A helical minibinder on a DUF1579 domain protein from Algoriphagus

The surface that the binder covers is one face of a β-sheet together with the loops at its edge. The strands present mostly greasy and aromatic side chains: M52, I53, I90, L112, V137, Y139, Y155, F162 and F164, with the more polar T54, Q57, H91 and N156 among them. The loops add P55, P133, T134, Q136, M157, G158, T159 and the acidic E160. The target is a DUF1579 domain-containing protein from the bacterium Algoriphagus, and the chain modelled here is

Target: MKTVFKIYLFAACMMGFLNLAHGQSYDLSPVAQEKMEALAFLVGDWKGSGWMITPDQQRHTFEQIEKVEMQLSGTHLMIEGKGISNGKVIHNALAVISPKEESGQFAFNSFLQSGTSGSFKAELKGEVLYWYPTEQVRYVIQINESGQWHEIGEYNMGTEWFQFFEMTLDKVD

The binder is a 65-residue helical minibinder. Its starting sequence, the first current lead, is

Starting binder: MTKEEFIEEFMKVMSNPDSTEEDREELSKKFREFKKENPDQAKSVVFAVMDKYNKEFPDYLRSLR

Here is the predicted structure of the unmutated complex.
Amino acid sequence: MKTVFKIYLFAACMMGFLNLAHGQSYDLSPVAQEKMEALAFLVGDWKGSGWMITPDQQRHTFEQIEKVEMQLSGTHLMIEGKGISNGKVIHNALAVISPKEESGQFAFNSFLQSGTSGSFKAELKGEVLYWYPTEQVRYVIQINESGQWHEIGEYNMGTEWFQFFEMTLDKVD
Amino acid sequence: MTKEEFIEEFMKVMSNPDSTEEDREELSKKFREFKKENPDQAKSVVFAVMDKYNKEFPDYLRSLR
């Protein structure tokens, strides 16, 4: 390749590479936006109550608030939850949900008031969102026929699941 | 099978990263048999395995709501 032609070809390749890098690094991802739209049914402010059974077999009730909004131009879903008992916040968690390459698969990035955080598997099957803080624990989220956020927590007993948690939230104006 | 025997079997299967779906199905059969033989302990055995697992693997459940 002649020296002038090599310089021109190199400059053209660098210009093309810079455009590709800018497109991959800075442009909105229509694919990510489309994937996250599948979770748009959770967007809103929600308030209600629930119960949880702890290992001492005591049933604890709580009031719950969930605030849900799209973030980062619709590429992520943010969920802030607060559990309230006797007028005190007893549980506060932030989740940031991001899409995975596989359809219907998501990363559930959880941040707890303890300062602990982790990234966990989530899966949308139809209109039901499953997320797995562990291999043995799952939460199952859907909107029921009354338009309420209905969520259960289940513990794996092998191939069977035992329910230890339930909450039902109404959408707040 | 006693409650203690089921708890030991549960921990063996569920704490083993190499457990198969067949191992978990066999555990589920043992759980159904335990419940049939011990209906008054069906609920308490679940909480016993949850409590034991949480104490032995606390980071495993750290992201529960």

In the starting model, the binder's F6, F10, F31, V46 and V49 gather around the target's M157. Its F47 lies over I53, T54, P55, Q57 and F162, while M50 sits against Y155 and F164. At the polar edge, E25 and S28 hydrogen-bond to T159, and R32 forms a salt bridge with E160. Every structure and every outcome below is computed, not measured in a laboratory. Each variant is compared with the current lead, which changes only when a variant is predicted to be better.

Problem: Real talk, is R65E bad news for binding? R65 is the binder's last residue, in the loop after helix 4. It forms salt bridges with the target's E66 and E151 and rests on W131.

Solution: No, it's neutral news: predicted binding is about the same, and the current lead stays. E65 has no steady contact with the target. Losing two salt bridges at so little cost suggests that they contribute little at this chain end.

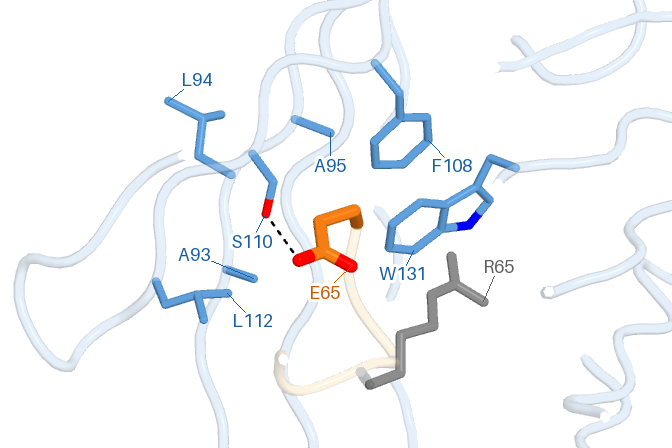
Close-up of R65E, with the old side chain in gray, the new one in orange and target residues including L112 and W131 in blue. Only one of the repeated predictions is pictured each time, with dashes for its possible hydrogen bonds; only those that persist from model to model count as bonds in the text.

Problem: I'm sorry to bother you, but could you say whether E25K is a favourable change for binding the target? E25 is on helix 2, where it hydrogen-bonds to the target's T159.

Solution: Neutral, neither favourable nor harmful, by prediction. The current lead is unchanged. K25 still lies against T159, though without the hydrogen bond. T159 is uncharged, so it probably has no strong preference between an acid and a base.

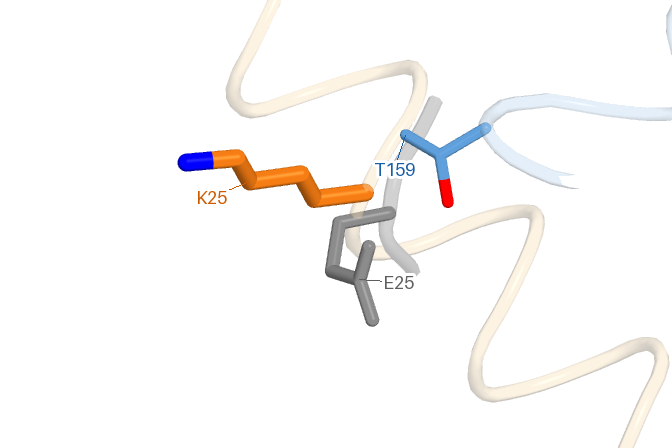
Close-up of E25K beside the target's T159.

Problem: I'm planning to introduce K43L. What happens to binding? K43 is on helix 3, and it makes only slight contact with the target's I53 and F162.

Solution: Predicted binding increases, and this variant becomes the current lead. L43 now packs against I53 and F162. A greasy side chain likely suits these two greasy neighbours better than a charged lysine does. Elsewhere, S28 gains a hydrogen bond to the backbone of M157, while F47 loses its contact with F162.

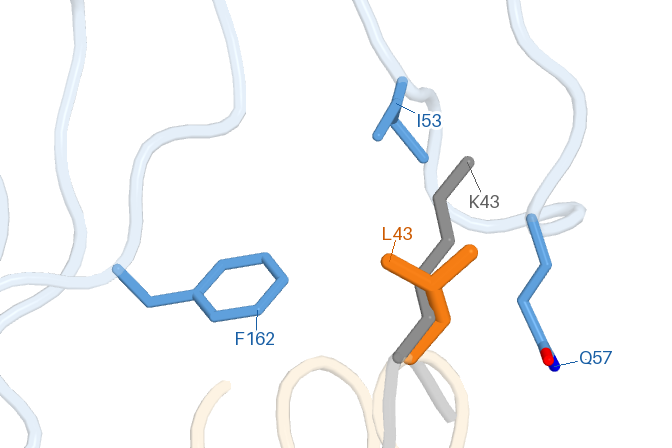
Close-up of K43L with the target's I53, Q57 and F162.

Problem: Say whether F31L hurts or helps the binder's binding to the target. F31 is on helix 2, and in the current lead it packs against M157 and F162.

Solution: Neither, as modelled; the current lead stays. L31 keeps M157 but loses F162, which F47 now touches instead. Leucine is smaller than phenylalanine but still greasy, which may be enough beside M157.

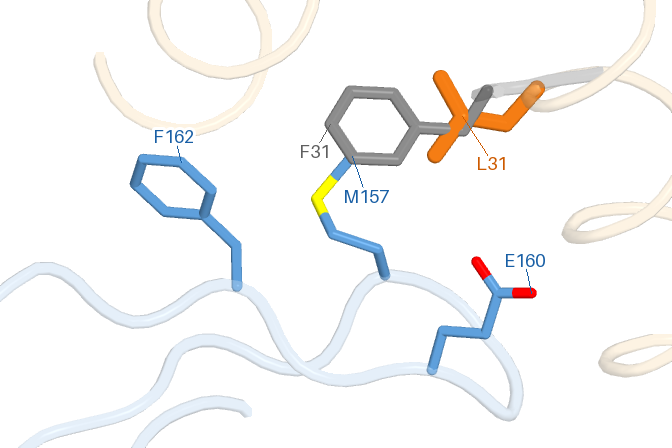
Close-up of F31L with the target's M157, E160 and F162.

Problem: Real talk, is L27Y/L43S bad news for binding? L27, on helix 2, only grazes M157 and G158. L43, on helix 3, packs against I53 and F162.

Solution: Yes, predicted binding suffers, and the current lead is kept. The model no longer places the binder with confidence, so no new contacts can be read. Serine is small and polar, a likely poor match for I53 and F162, but the two replacements come together and the blame can't be divided.

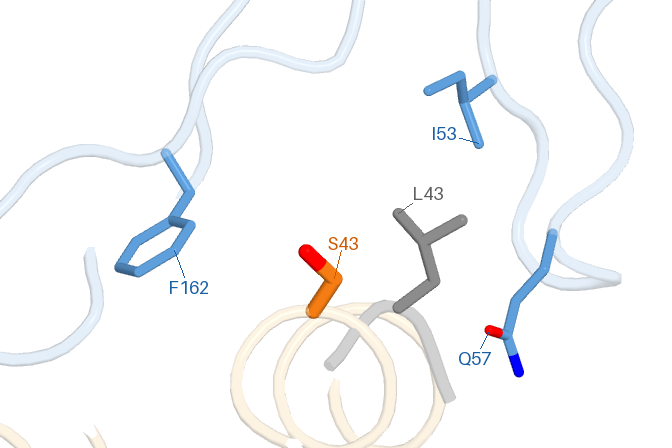
Close-up of L43S with the target's I53, Q57 and F162.

Problem: I'm sorry to bother you, but could you say whether R65E is favourable for binding now that L43 is in place? In this lead, R65 merely brushes M52, T54, H60, I90 and H91.

Solution: Neutral once more, by prediction, and the current lead stands. E65 rests on W131, and its backbone hydrogen-bonds to Q64. One set of minor contacts seems to replace another at the chain end.

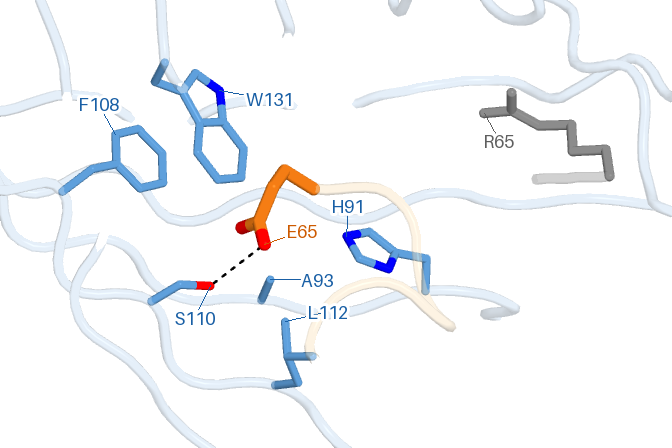
Close-up of R65E in the L43 background, with target residues including H91, L112 and W131.

Problem: I'm planning to introduce R24Q/L61W. What happens to binding? R24, on helix 2, packs against G158. L61, on helix 4, lightly touches V137 and Y139.

Solution: Binding is predicted to stay put, and so does the current lead. Q24 keeps the contact with G158, and W61 reaches F120, while Y60 lets go of L112. Glycine offers no side chain to pair with a charge, which may be why glutamine can stand in for arginine. The pair is neutral as a whole, so small opposing effects could be hidden.

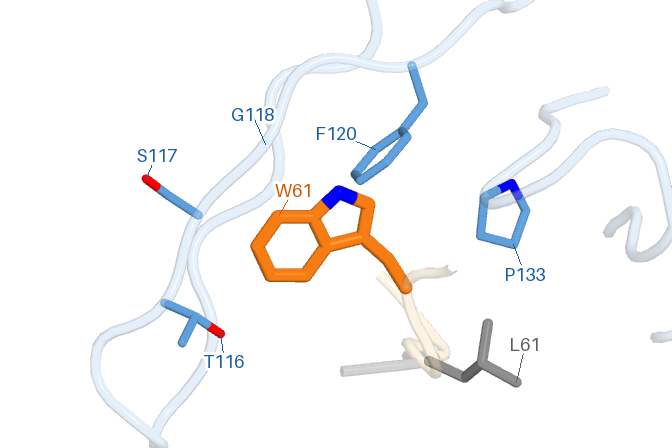
Close-up of L61W with target residues including F120 and P133.

Problem: Say whether R65A hurts or helps the binder's binding to the target. R65 has the same faint contacts as before, with M52, T54, H60, I90 and H91.

Solution: Neither, according to the prediction, and the lead doesn't change. A65 makes only passing contact with a few residues, among them E66 and F108. Here the charge is removed rather than reversed, which again suggests that this position has little need of one.

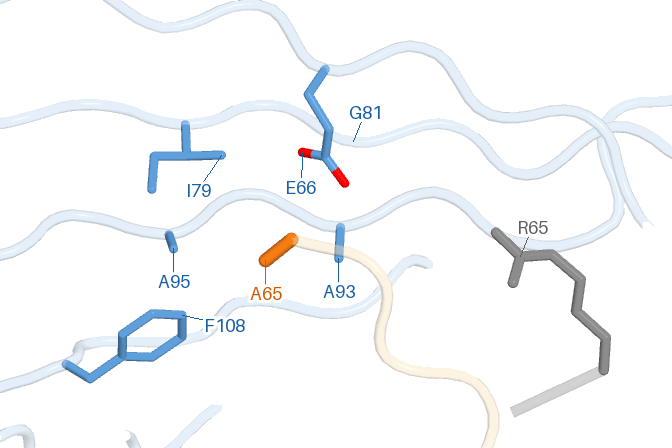
Close-up of R65A with target residues including E66, I79 and F108.

Problem: Real talk, is M14Y bad news for binding? M14 is on helix 1, lightly touching Q136, N156 and G158.

Solution: Yes, the variant is predicted to bind worse, and the current lead remains. The binder has no reliable placement in the model. Tyrosine is bulkier and more rigid than methionine and may not fit here, although M14's slight contacts don't by themselves explain the loss.

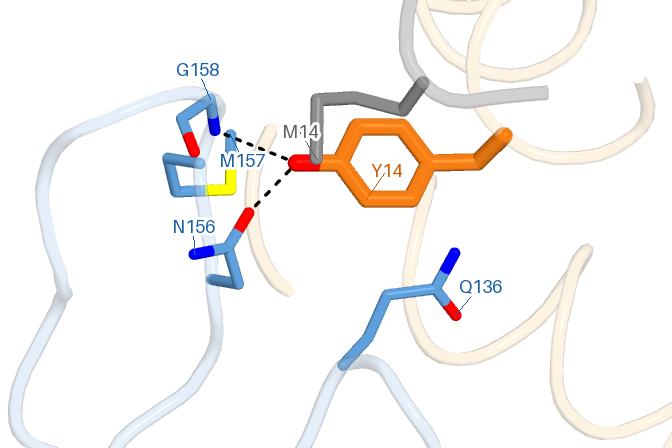
Close-up of M14Y with the target's Q136, N156, M157 and G158.

Problem: I'm sorry to bother you, but could you say whether V46W/P58L is a favourable change for binding the target? V46, on helix 3, packs against Y155, M157 and F162. P58, on helix 4, packs against T134.

Solution: Unfavourable, and by a large margin in the prediction. The current lead is retained. The docked arrangement is lost, leaving no contacts to interpret. Tryptophan is much larger than valine and may be too big for a spot already lined by three side chains, but P58L could share the blame.

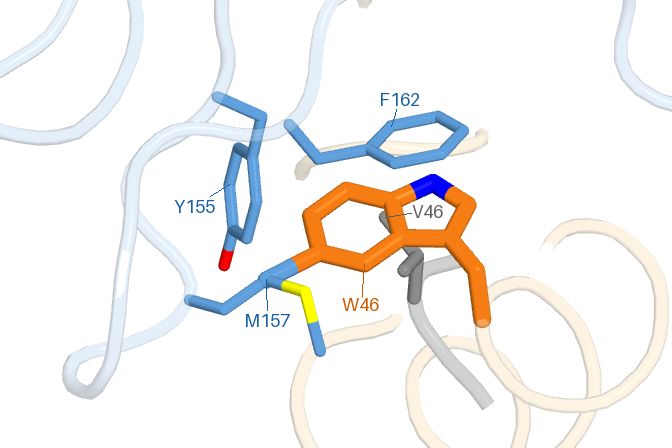
Close-up of V46W with the target's Y155, M157 and F162.

Problem: I'm planning to introduce S63K. What happens to binding? S63 is near the end of helix 4 and scarcely meets H91.

Solution: Binding stays about where it is, as computed, and the current lead is unchanged. The binder shifts on the surface, K63 comes to rest on L112, and Y60 gives up that same residue. One contact with L112 appears to be traded for another.

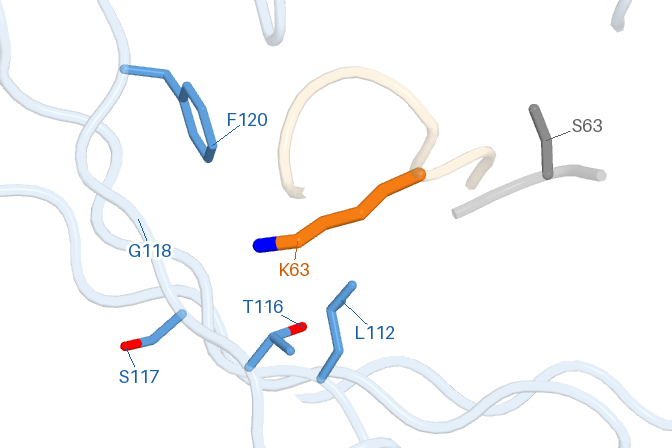
Close-up of S63K with target residues including L112 and F120.

Problem: Say whether N54V/S63Y hurts or helps the binder's binding to the target. N54, in the loop between helices 3 and 4, lightly touches T134 and Q136. S63 has its faint contact with H91.

Solution: Neither, in the model's estimate, so the current lead stays. The binder shifts again. V54 only skims T134, and Y63 only skims Y139. Both positions begin and end with weak contacts, which fits the small effect of the pair.

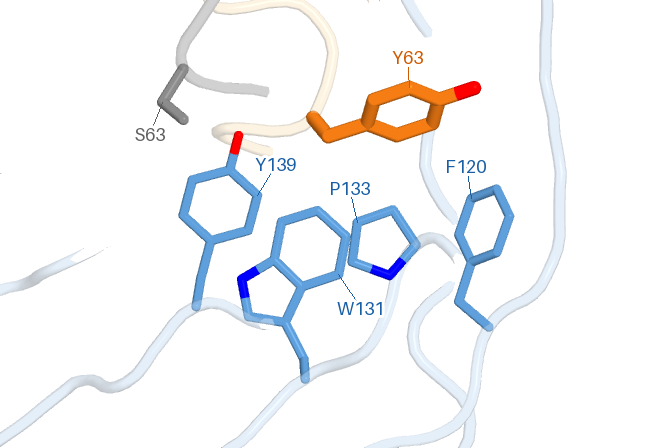
Close-up of S63Y with the target's F120, W131, P133 and Y139.

Problem: Real talk, is F6P bad news for binding? F6 is on helix 1, with its ring against M157.

Solution: Yes, binding is predicted to suffer, and the current lead is kept. The model can't settle on a position for the binder. Proline tends to disrupt helices and also removes the aromatic ring, so either effect could be responsible.

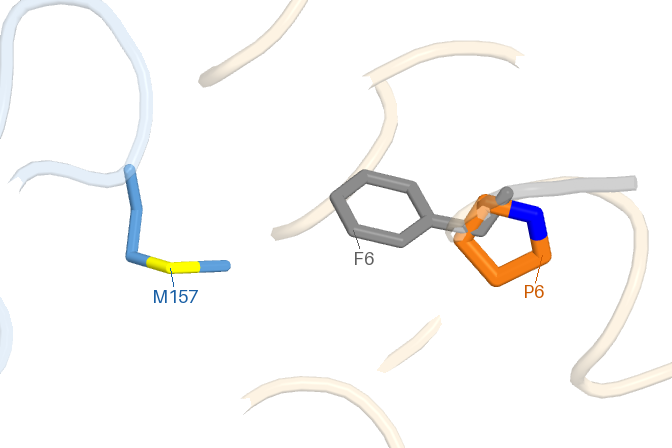
Close-up of F6P beside the target's M157.

Problem: I'm sorry to bother you, but could you say whether E25K/N54D is a favourable change for binding the target? E25 hydrogen-bonds to T159, and N54 grazes T134 and Q136.

Solution: Favourable, with a large predicted gain, and this variant becomes the current lead. K25 lies against T159 and D54 against Y155, while Y53 loses its hydrogen bond to Q136. An acid may suit the hydroxyl groups of T134 and Y155, but the contacts alone don't account for so large a gain. E25K was neutral by itself in an earlier lead, which hints at D54 or at the combination without proving either.

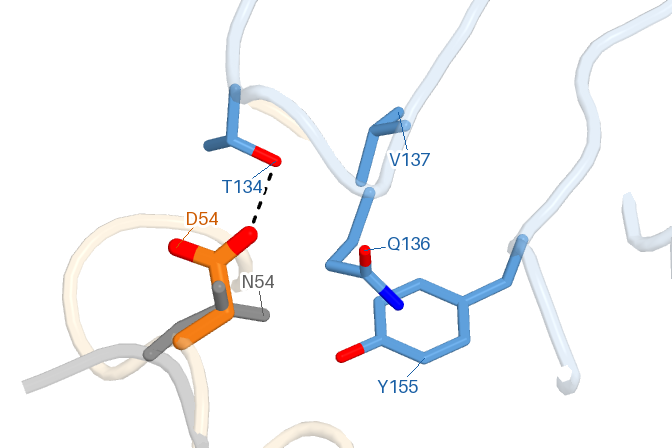
Close-up of N54D with the target's T134, Q136, V137 and Y155.

Problem: I'm planning to introduce F57Y. What happens to binding? F57 is at the start of helix 4, packed against V137.

Solution: Predicted binding decreases, and the current lead stays. Y57 holds no steady contact with the target. The replacement adds little more than a hydroxyl group, so a likely reason is that this polar group is unwelcome beside greasy V137.

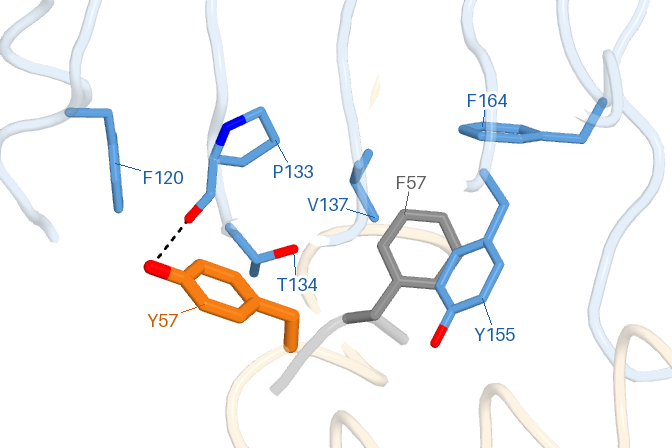
Close-up of F57Y with target residues including V137, Y155 and F164.

Problem: Say whether Y60I/L61I hurts or helps the binder's binding to the target. Both residues are on helix 4. Y60 packs against L112 and F120, and L61 against F164.

Solution: Neither, by prediction, and the current lead holds. I60 has no lasting contact, while I61 takes up F120. Isoleucine is greasy like leucine, so I61 may offset what I60 gives up, though the pair can't show this separately.

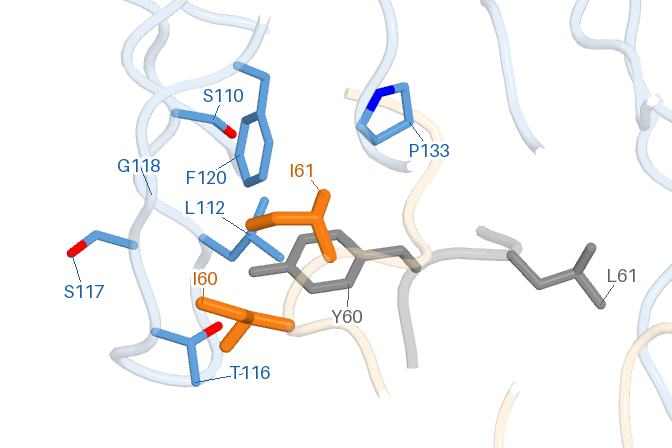
Close-up of Y60I/L61I with target residues including L112 and F120.

Problem: Real talk, is P58Y bad news for binding? P58 is in the first turn of helix 4, and in this lead it hardly meets P55.

Solution: No, good news: predicted binding rises by a large step, and this variant becomes the current lead. Y58 packs firmly against P55, as aromatic rings often do with proline. The binder also shifts, and Y60 gains a hydrogen bond to H91, so the gain may not come from Y58's own contact alone.

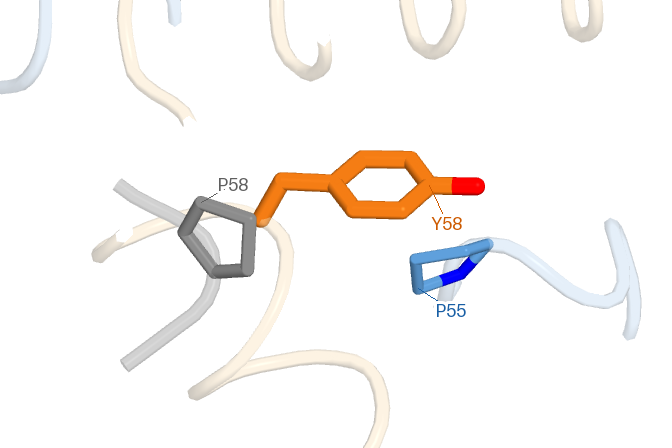
Close-up of P58Y beside the target's P55.

Problem: I'm sorry to bother you, but could you say whether R65E is favourable in this newest lead? R65 now has only a slight contact with I90.

Solution: Neutral, neither favourable nor harmful, in the prediction; the current lead is unchanged. E65 lies against T54 and D56 and hydrogen-bonds to the backbone of D56. It also brings its negative charge close to that of D56, which may cancel the benefit.

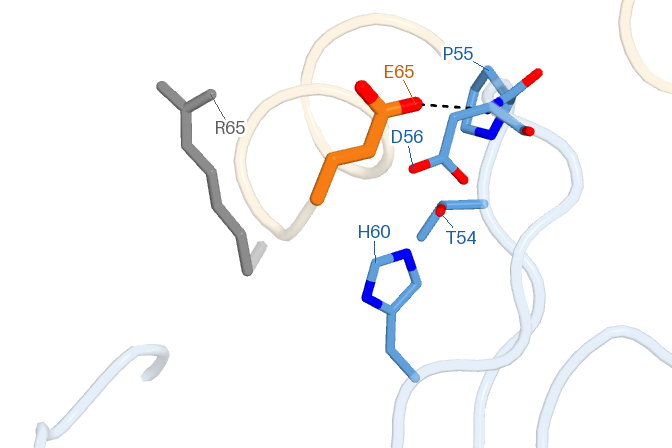
Close-up of R65E in the Y58 background, with the target's T54, P55, D56 and H60.

Problem: I'm planning to introduce M14N/D54V. What happens to binding? M14 lightly touches Q136 and N156. D54 hydrogen-bonds to T134 and Y155 and also packs against Q136.

Solution: Binding is predicted to decrease sharply, and the current lead stays in place. The model finds no dependable pose. Valine can't form the hydrogen bonds that D54's side chain makes, a plausible cause, but M14N arrives at the same time and may contribute.

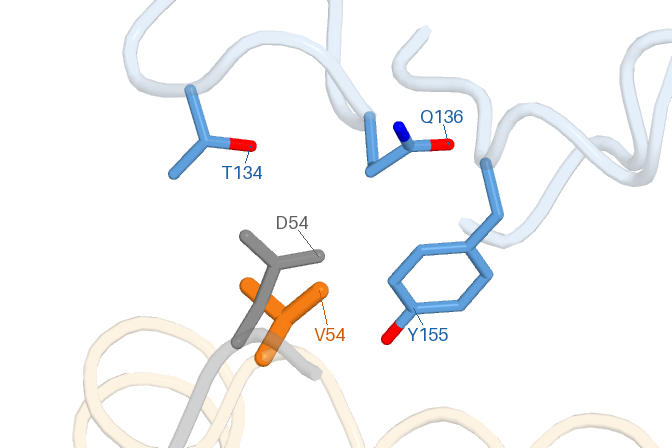
Close-up of D54V with the target's T134, Q136 and Y155.

The overall best design is therefore the lead that carries E25K, K43L, N54D and P58Y. It is predicted to bind far better than the starting binder, and its modelled interface is confident.

Final binder: MTKEEFIEEFMKVMSNPDSTEEDRKELSKKFREFKKENPDQALSVVFAVMDKYDKEFYDYLRSLR

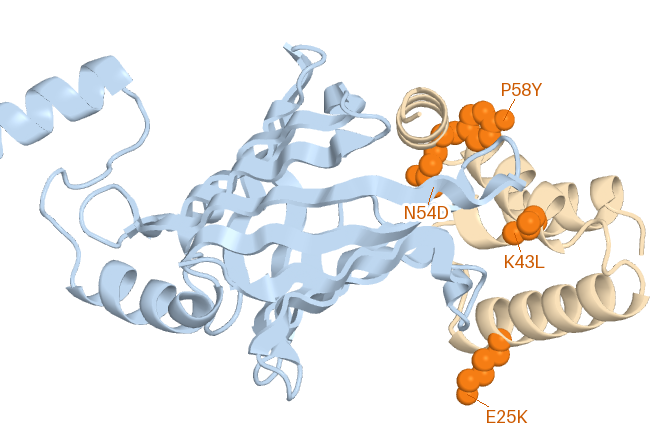
The whole final complex, with the target in pale blue, the binder in pale orange and the side chains that differ from the start as orange spheres.

What does this target want from a binder? The predictions favor a greasy core that matches the sheet. Position 43 does better with leucine than with lysine, over I53 and F162. Position 57 favors phenylalanine, and even the added hydroxyl of tyrosine is costly there. Around M157, position 31 accepts either phenylalanine or leucine, while proline at position 6 is best avoided. Position 46 holds a valine among Y155, M157 and F162, and tryptophan there is a risk, though it was tried only alongside P58L.

At the edges, the predictions favor tyrosine at position 58, against P55. Aspartate at position 54, near T134 and Y155, appears in a much stronger pair, and valine in its place appears in a much weaker one, but neither test isolates it. Valine was also harmless there when it replaced asparagine, so the value of the aspartate may depend on the rest of the design. Position 14 is best left as methionine: tyrosine is predicted to hurt, and asparagine is doubtful.

Other positions are forgiving. At position 25, lysine does as well as glutamate when changed alone. Position 63 tolerates lysine, and tyrosine in a pair. Position 65 accepts arginine, glutamate or alanine with little predicted effect, so changes at the chain end are unlikely to repay much effort.